# A nanobody against a Paracoccaceae oxidase-family domain, position by position

Target: MPPSLVRFLSRPVMIILGSVDATARPEIARAVGASVDPQTGVIELVVSRWQWPATIANIGASGRIAATFSRPADYETYQIKGRATWREAGAADHEIARAYCRDMLAALMELGMAPGLIAHWQSDRDLVVISLTPDQVFIQTPGPMAGQRIGGTA

Starting nanobody: QVQLVESGGGLVQPGGSLRLSCAASGSISEFNSRGWYRQAPGKQRELVAHITDFGRTKYADSVKGRFTISRDNAKNTVYLQMNSLKPEDTAVYYCNEWSLGSLATGSNDFDEFSSWGQGTQVTVSS

In silico complex, binder last:
Amino acid sequence: MPPSLVRFLSRPVMIILGSVDATARPEIARAVGASVDPQTGVIELVVSRWQWPATIANIGASGRIAATFSRPADYETYQIKGRATWREAGAADHEIARAYCRDMLAALMELGMAPGLIAHWQSDRDLVVISLTPDQVFIQTPGPMAGQRIGGTA
Amino acid sequence: QVQLVESGGGLVQPGGSLRLSCAASGSISEFNSRGWYRQAPGKQRELVAHITDFGRTKYADSVKGRFTISRDNAKNTVYLQMNSLKPEDTAVYYCNEWSLGSLATGSNDFDEFSSWGQGTQVTVSS
């Protein structure tokens, strides 16, 4: 994991998760926190199972997700795909979610977004932690690099 | 689904100006960036300029200082003011919308998760 990407993921970025069920029907969820182990490159994503139960079920069945991380101010964006498992959240994970939600709210309000709109996708009920082991990283920033794989080949 | 309708292309002499417009209609999602790519014959499509729904802009180096992108959210329209036009600016100019919601479908292909206009020809003859 490049150090610049680790720093990017450590900031309050918008996080959208994609998964599919057994019939290839897509499900979208939002995470309310992220952390990266710089040694292993494993990404932990804090997600409300209460709000996104289908996404958690899909991970249990497929073992895979796509996570899209986008900076609100300029839409610098990376999509990271890989193997995924999940566990129940502990106290440290709840603190990550609280800090993320506070910082994301502040960033989006500075850009002019109404707080009520943001609340629609920020729940702290029944948190779980998804462990994403990356195997593909794409630049999805709007512009000439969009869709390009980082650091090698498939 | 968003529809993008371009206008303002044409033939102009070097040093001249044109103003492109791109009107968006249909399903307009939050967290979007709209702008322009161009493609000359035999070349790859390249970024010209984009502007986010929050007003942040991005330009290709080749057009900085000559082109200005702007956005009217009330009309759902973006504009590209093209000044000091050069023969190398000759291309088909495509309006484009990037949106975060479209990425959530799992596609990696920029052409599939983006919306595109049909293109407008800009010709700068020497």
């Amino acid at each position: 994991m490049p150090p610049s990407l680790v720093r990017f993921l450590s900031r309050p970025v918008m996080i959208i998760l994609g998964s599919v069920d057994a019939t290839a029907r897509p499900e979208i969820a939002r995470a309310v926190g992220a952390s990266v182990d710089p040694q292993t490159g494993v990404i932990e994503l804090v997600v409300s199972r209460w709000q996104w139960p289908a996404t958690i079920a899909n991970i249990g069945a497929s073992g895979r997700i796509a996570a899209t991380f986008s900076r609100p101010a300029d839409y610098e964006t990376y999509q990271i795909k890989g193997r995924a498992t999940w566990r129940e959240a502990g106290a440290a994970d709840h603190e990550i979610a609280r800090a993320y939600c506070r910082d994301m709210l502040a960033a989006l309000m500075e850009l002019g977004m109404a707080p009520g709109l943001i609340a629609h996708w920020q729940s702290d009920r029944d948190l779980v932690v998804i462990s994403l082991t990356p195997d593909q990283v794409f630049i999805q920033t709007p512009g000439p690099m969009a869709g390009q794989r980082i650091g090698g080949t498939a | 689904q968003v529809q993008l309708v371009e206008s303002g292309g044409g033939l102009v002499q070097p040093g001249g100006s044109l103003r492109l417009s791109c009107a968006a209609s249909g399903s307009i999602s939050e967290f979007n960036s709209r702008g322009w790519y161009r493609q000359a014959p035999g070349k790859q499509r390249e970024l010209v300029a984009h502007i986010t729904d929050f007003g942040r802009t991005k330009y290709a180096d080749s057009v900085k200082g000559r082109f200005t992108i702007s956005r009217d959210n009330a009309k759902n329209t973006v504009y590209l003011q093209m000044n000091s036009l050069k023969p190398e600016d000759t291309a088909v100019y495509y309006c484009n919308e990037w949106s975060l919601g479209s990425l959530a479908t799992g596609s990696n292909d920029f052409d599939e998760f983006s919306s595109w206009g049909q293109g407008t020809q800009v010709t700068v003859s020497s």

The target is a pyridoxamine 5'-phosphate oxidase putative domain-containing protein from Paracoccaceae, and the sequence may be only one domain of it. Every structure and binding effect described here was computed, not measured, and would need experiments to confirm it.

## The site on the target

The modelled site combines greasy strand residues (Met14, Ile16, Ile28), a polar strand edge (Gln79, Lys81), the aromatic ring of Tyr75, and two loops, one around Ala73 and Asp74 and the other running from Gln140 to Ala146. Helix residues Leu111 and Trp121 lie at its margin, with Met113 in a loop nearby.

In the starting nanobody, Phe31 of CDR1 and Phe54 of CDR2 both packed on target Tyr75 and Met113. In CDR3, Leu100 sat against Met14 and Ile16, while Trp98 packed on Tyr75, Thr77 and Pro142. The framework residue Tyr37 hydrogen-bonded to the backbone of Gly143.

## CDR2 against Tyr75 and Asp74

The first design carried Asp53Pro, in CDR2. What this replacement produced, where the target is concerned, was weaker predicted binding, so the starting design remained the running best. Asp53 had hydrogen-bonded to target Tyr75 and packed on it. The model with proline gave no reliable placement, so its contacts can't be compared, but proline's side chain cannot hydrogen-bond, and losing that link may have contributed.

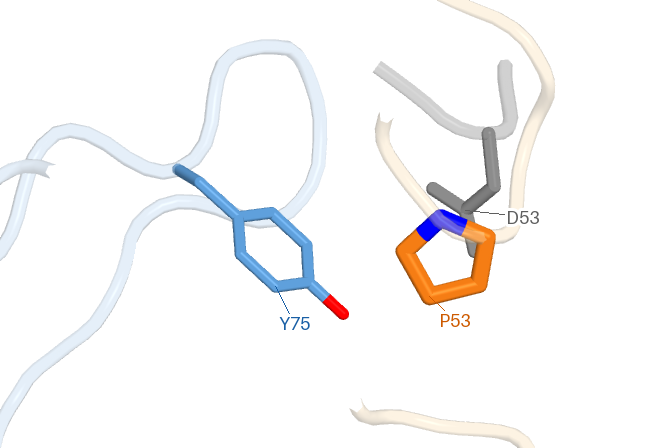
Close-up of Asp53Pro near target Tyr75, with the old side chain in gray, the new one in orange and the target in blue. Each close-up shows one of several predicted models, with close polar atoms joined by dashes; a bond that most other predictions lack is treated as absent in the text.

The next design placed methionine at the same position, Asp53Met. Think of it as a predicted downgrade to binding; the starting design stayed in front. Again the modelled complex was too uncertain to read contacts from. Methionine is long enough to reach a neighbor but is uncharged and a poor hydrogen-bonding partner, which may be why it did not stand in for aspartate beside Tyr75.

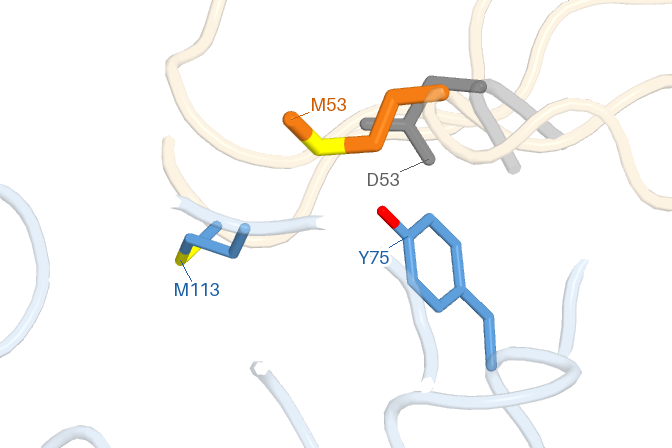
Close-up of Asp53Met with target residues Tyr75 and Met113.

Arg56Tyr came next, further along CDR2. What it did, basically, was boost predicted binding, and it became the running best. Arg56 had made only slight contact with target Ala73, whereas Tyr56 packed on Asp74. The likely benefit is the added contact with this loop.

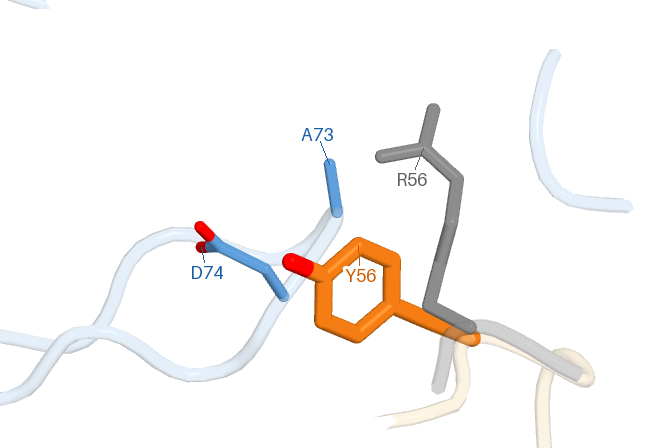
Close-up of Arg56Tyr with target residues Ala73 and Asp74.

On that background, Asp53Ser was tried. What it produced, where the target is concerned, was much weaker predicted binding, and the running best was unchanged. Ser53 kept a hydrogen bond to Tyr75 but lost the packing. Elsewhere, Leu103 of CDR3 lost its backbone hydrogen bond to Gln79 and its packing on Gln140. The hydrogen bond at position 53 was evidently not enough by itself; serine's smaller size and missing charge are both possible reasons.

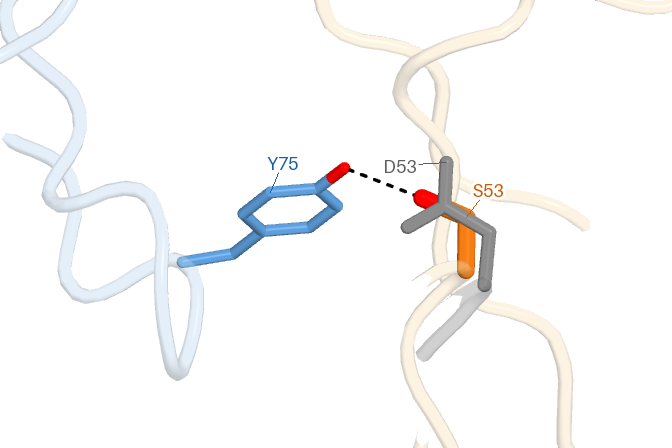
Close-up of Asp53Ser near target Tyr75.

## CDR3 along Gln140 and the isoleucine strands

Phe113Tyr moved attention to the end of CDR3. Think of it as a large predicted upgrade to binding, and it was carried forward with Tyr56. Phe113 had packed on target Gln140; Tyr113 kept that packing and added a hydrogen bond to the same residue. The two side chains are nearly the same size, so the new hydroxyl is the natural candidate for the gain. Other contacts moved too: Leu47 packed on Gly143, and Thr52 reached Ala73 and Asp74, while the Leu103 backbone lost its hydrogen bond to Gln79.

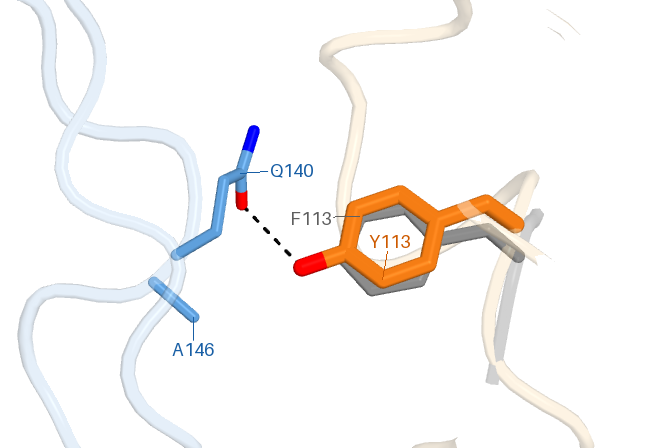
Close-up of Phe113Tyr with target residues Gln140 and Ala146.

Gly101Leu, in the middle of CDR3, followed. What it did, basically, was improve predicted binding, and it joined the running best. Gly101 had brushed against target Ile28, and Leu101 touched Ile16 and Ile28 only lightly. A greasy side chain suits these isoleucines, but such slight contact explains the gain only in part. Nearby, Ala104 now packed on Ile16 and Thr105 on Ile28, and the Leu103 backbone regained its bond to Gln79. In exchange, Thr52 and Phe54 gave up contacts with the Ala73–Asp74 loop.

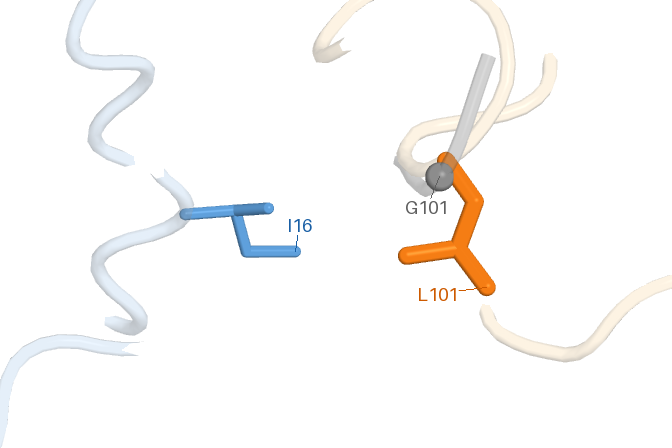
Close-up of Gly101Leu near target Ile16.

Tyr113Leu then returned to the end of the loop. What it produced, where the target is concerned, was weaker predicted binding, so Tyr113 was kept. Leu113 lost both the hydrogen bond to Gln140 and the firm packing on it. The backbone hydrogen bonds from Gly106 to Lys81, Ser107 to Gln79 and Asn108 to Gln140 disappeared as well. Leucine cannot hydrogen-bond through its side chain, which probably left the polar Gln140 poorly matched.

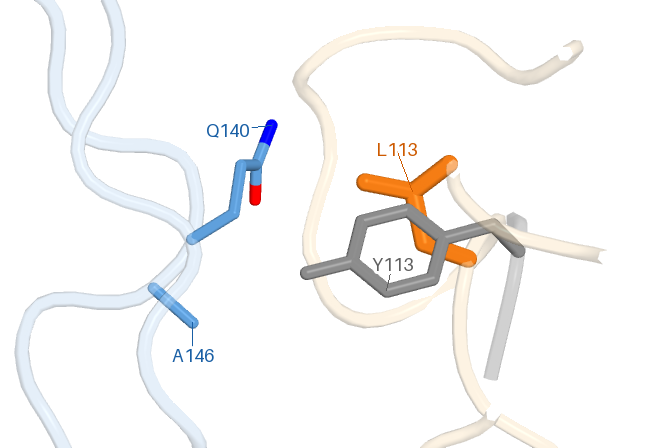
Close-up of Tyr113Leu with target residues Gln140 and Ala146.

Phe110Val was a nearby CDR3 replacement. Think of it as a roughly neutral edit for predicted binding; the running best stayed as it was. Phe110 had packed on target Ala146, and Val110 held no steady contact. Asn108 also lost its packing on Phe138 and its backbone bond to Gln140, and the Ser107 backbone lost its bond to Gln79, with only a Phe54 contact to Met113 gained. These changes would suggest a loss, so the contacts do not explain the result.

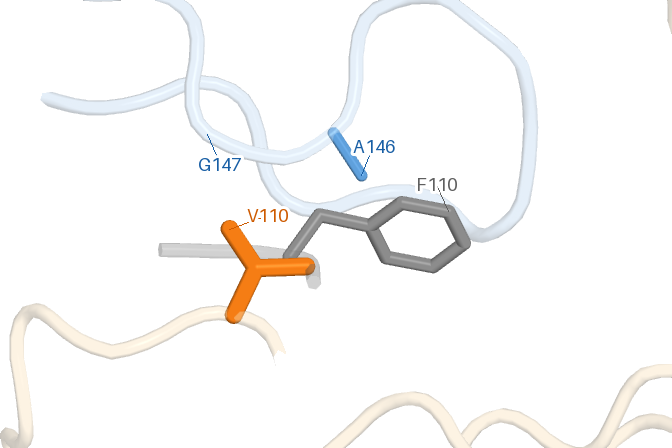
Close-up of Phe110Val with target residues Ala146 and Gly147.

In Ala104Gly, the CDR3 residue facing the target's strands was trimmed. What it did, basically, was leave predicted binding about where it was, and the running best did not change. Ala104 had packed on Ile16; Gly104 only skimmed Ile16, Ile28 and their neighbors. Only a methyl group was removed, so there was probably little to lose, and Phe54 gained contacts with Leu108 and Met113.

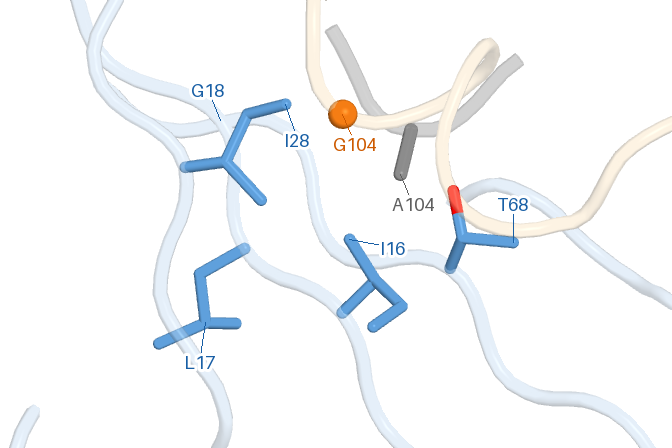
Close-up of Ala104Gly with target residues Ile16, Leu17, Gly18, Ile28 and Thr68.

## CDR1 and its CDR3 neighbor

Phe31Trp exchanged one large aromatic for another in CDR1. What it produced, where the target is concerned, was nearly unaltered predicted binding, and Phe31 was retained. Both side chains packed on target Met14 and Tyr75, but tryptophan gave up Met113 for Trp121, while Phe54 picked up Met113. Similar aromatic bulk probably accounts for the even trade.

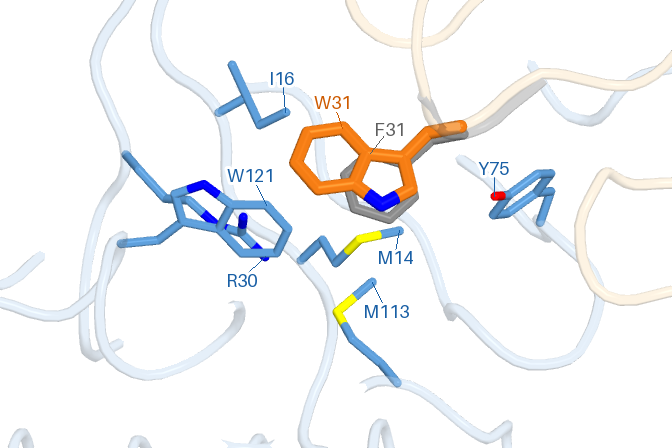
Close-up of Phe31Trp with target residues Met14, Ile16, Arg30, Tyr75, Met113 and Trp121.

Thr105Ser was a small trim in CDR3. Think of it as close to neutral for predicted binding; the running best held. Thr105 had packed on target Ile28, and Ser105 only grazed Ile28 and Pro26. The difference is a single methyl group, which may be too little to matter here.

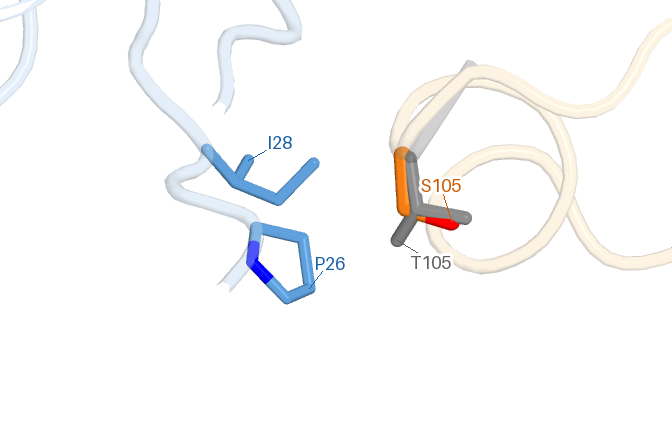
Close-up of Thr105Ser with target residues Pro26 and Ile28.

Glu30Ile swapped a charged CDR1 side chain for a greasy one. What it did, basically, was leave predicted binding much as it had been, and Glu30 stayed. Glu30 had made only slight contact with target Trp121, and Ile30 had no lasting contact at all. Phe31 lost its packing on Tyr75 and Thr105 its packing on Ile28, losses that the neutral result does not reflect. Position 30 itself had little to give up.

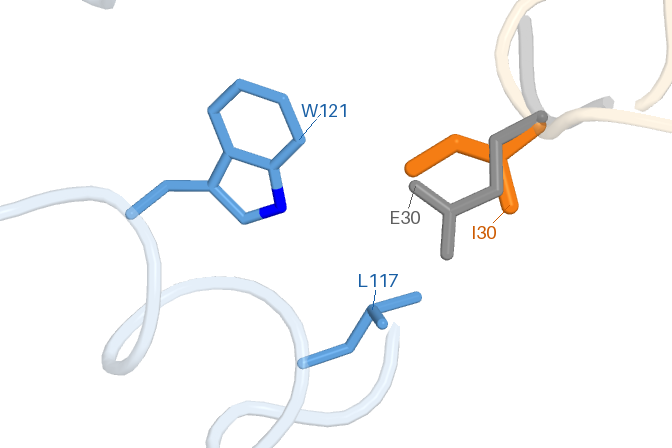
Close-up of Glu30Ile with target residues Leu117 and Trp121.

## CDR2 revisited

Phe54Trp tested a second aromatic in CDR2. What it produced, where the target is concerned, was essentially unchanged predicted binding, so Phe54 remained. Phe54 had packed on target Tyr75 and Leu111; Trp54 hydrogen-bonded to Tyr75 and packed on Met113. The new contacts may simply have offset the old ones.

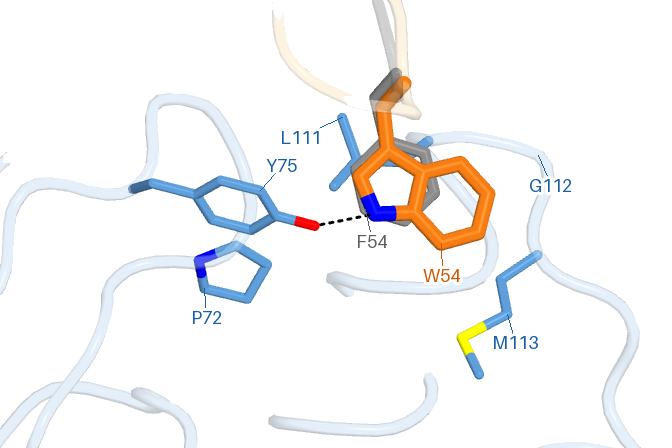
Close-up of Phe54Trp with target residues Pro72, Tyr75, Leu111, Gly112 and Met113.

Tyr56Val revisited a position already changed. Think of it as a neutral edit for predicted binding, give or take; Tyr56 was kept. Tyrosine had packed on target Asp74, and valine packed on both Asp74 and Ala73. Thr52 and Phe54 also regained contacts with this loop. Contact here seems not to require an aromatic ring.

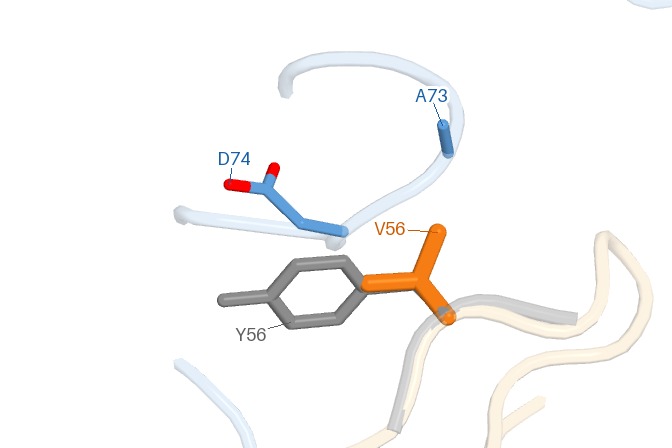
Close-up of Tyr56Val with target residues Ala73 and Asp74.

His50Met addressed the start of CDR2. What it did, basically, was leave predicted binding about the same, and the running best stood. His50 had hydrogen-bonded to the backbone of target Pro142 and packed on that residue. Met50 kept only the packing, but Lys58 formed a hydrogen bond to the same backbone, which may have made up the difference.

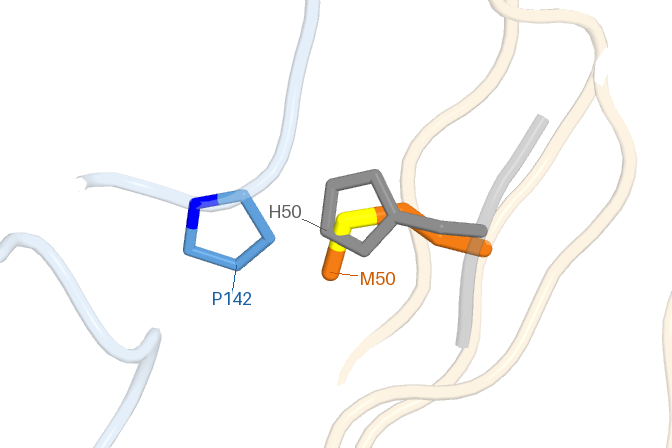
Close-up of His50Met near target Pro142.

## The assembled interface

The overall best design combined Arg56Tyr, Phe113Tyr and Gly101Leu, and was predicted to bind far better than the starting nanobody.

Best design: QVQLVESGGGLVQPGGSLRLSCAASGSISEFNSRGWYRQAPGKQRELVAHITDFGYTKYADSVKGRFTISRDNAKNTVYLQMNSLKPEDTAVYYCNEWSLLSLATGSNDFDEYSSWGQGTQVTVSS

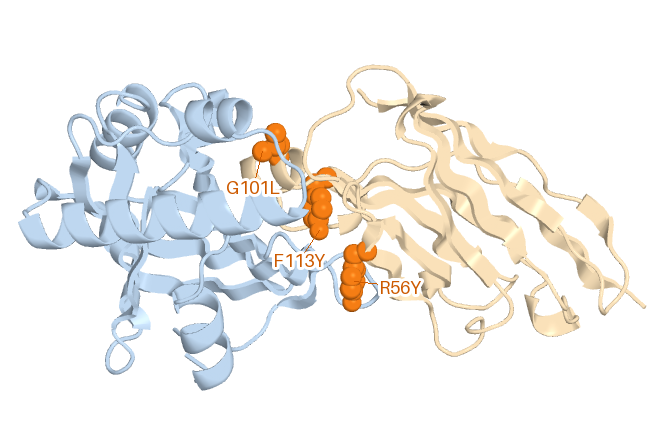
The whole final complex, with the target in pale blue, the binder in pale orange and the side chains that differ from the start shown as orange spheres.

## What this target wants from a binder

The predictions favor two polar anchors. At position 53, they favor aspartate beside target Tyr75: proline, methionine and serine all ranked lower, and serine did so despite keeping a hydrogen bond. At position 113, they favor tyrosine, which can both pack on Gln140 and hydrogen-bond to it; phenylalanine offers only the packing, and leucine neither. Greasy replacements at these two positions are best avoided.

At position 56, a side chain that packs against the Ala73–Asp74 loop is favored over the original arginine, with tyrosine and valine about equal. At position 101, leucine is favored over glycine near Ile16 and Ile28, although its own contacts are slight and the reason remains partly open.

Positions 31 and 54 carry large aromatics over Tyr75 and its surroundings, and either phenylalanine or tryptophan appears to serve. Positions 104 and 105 tolerated slightly smaller side chains, and positions 30, 50 and 110 accepted the single replacement tried at each. Trp98, Leu100 and Leu103 also make broad modelled contacts, but they were never varied, so their importance is still an inference.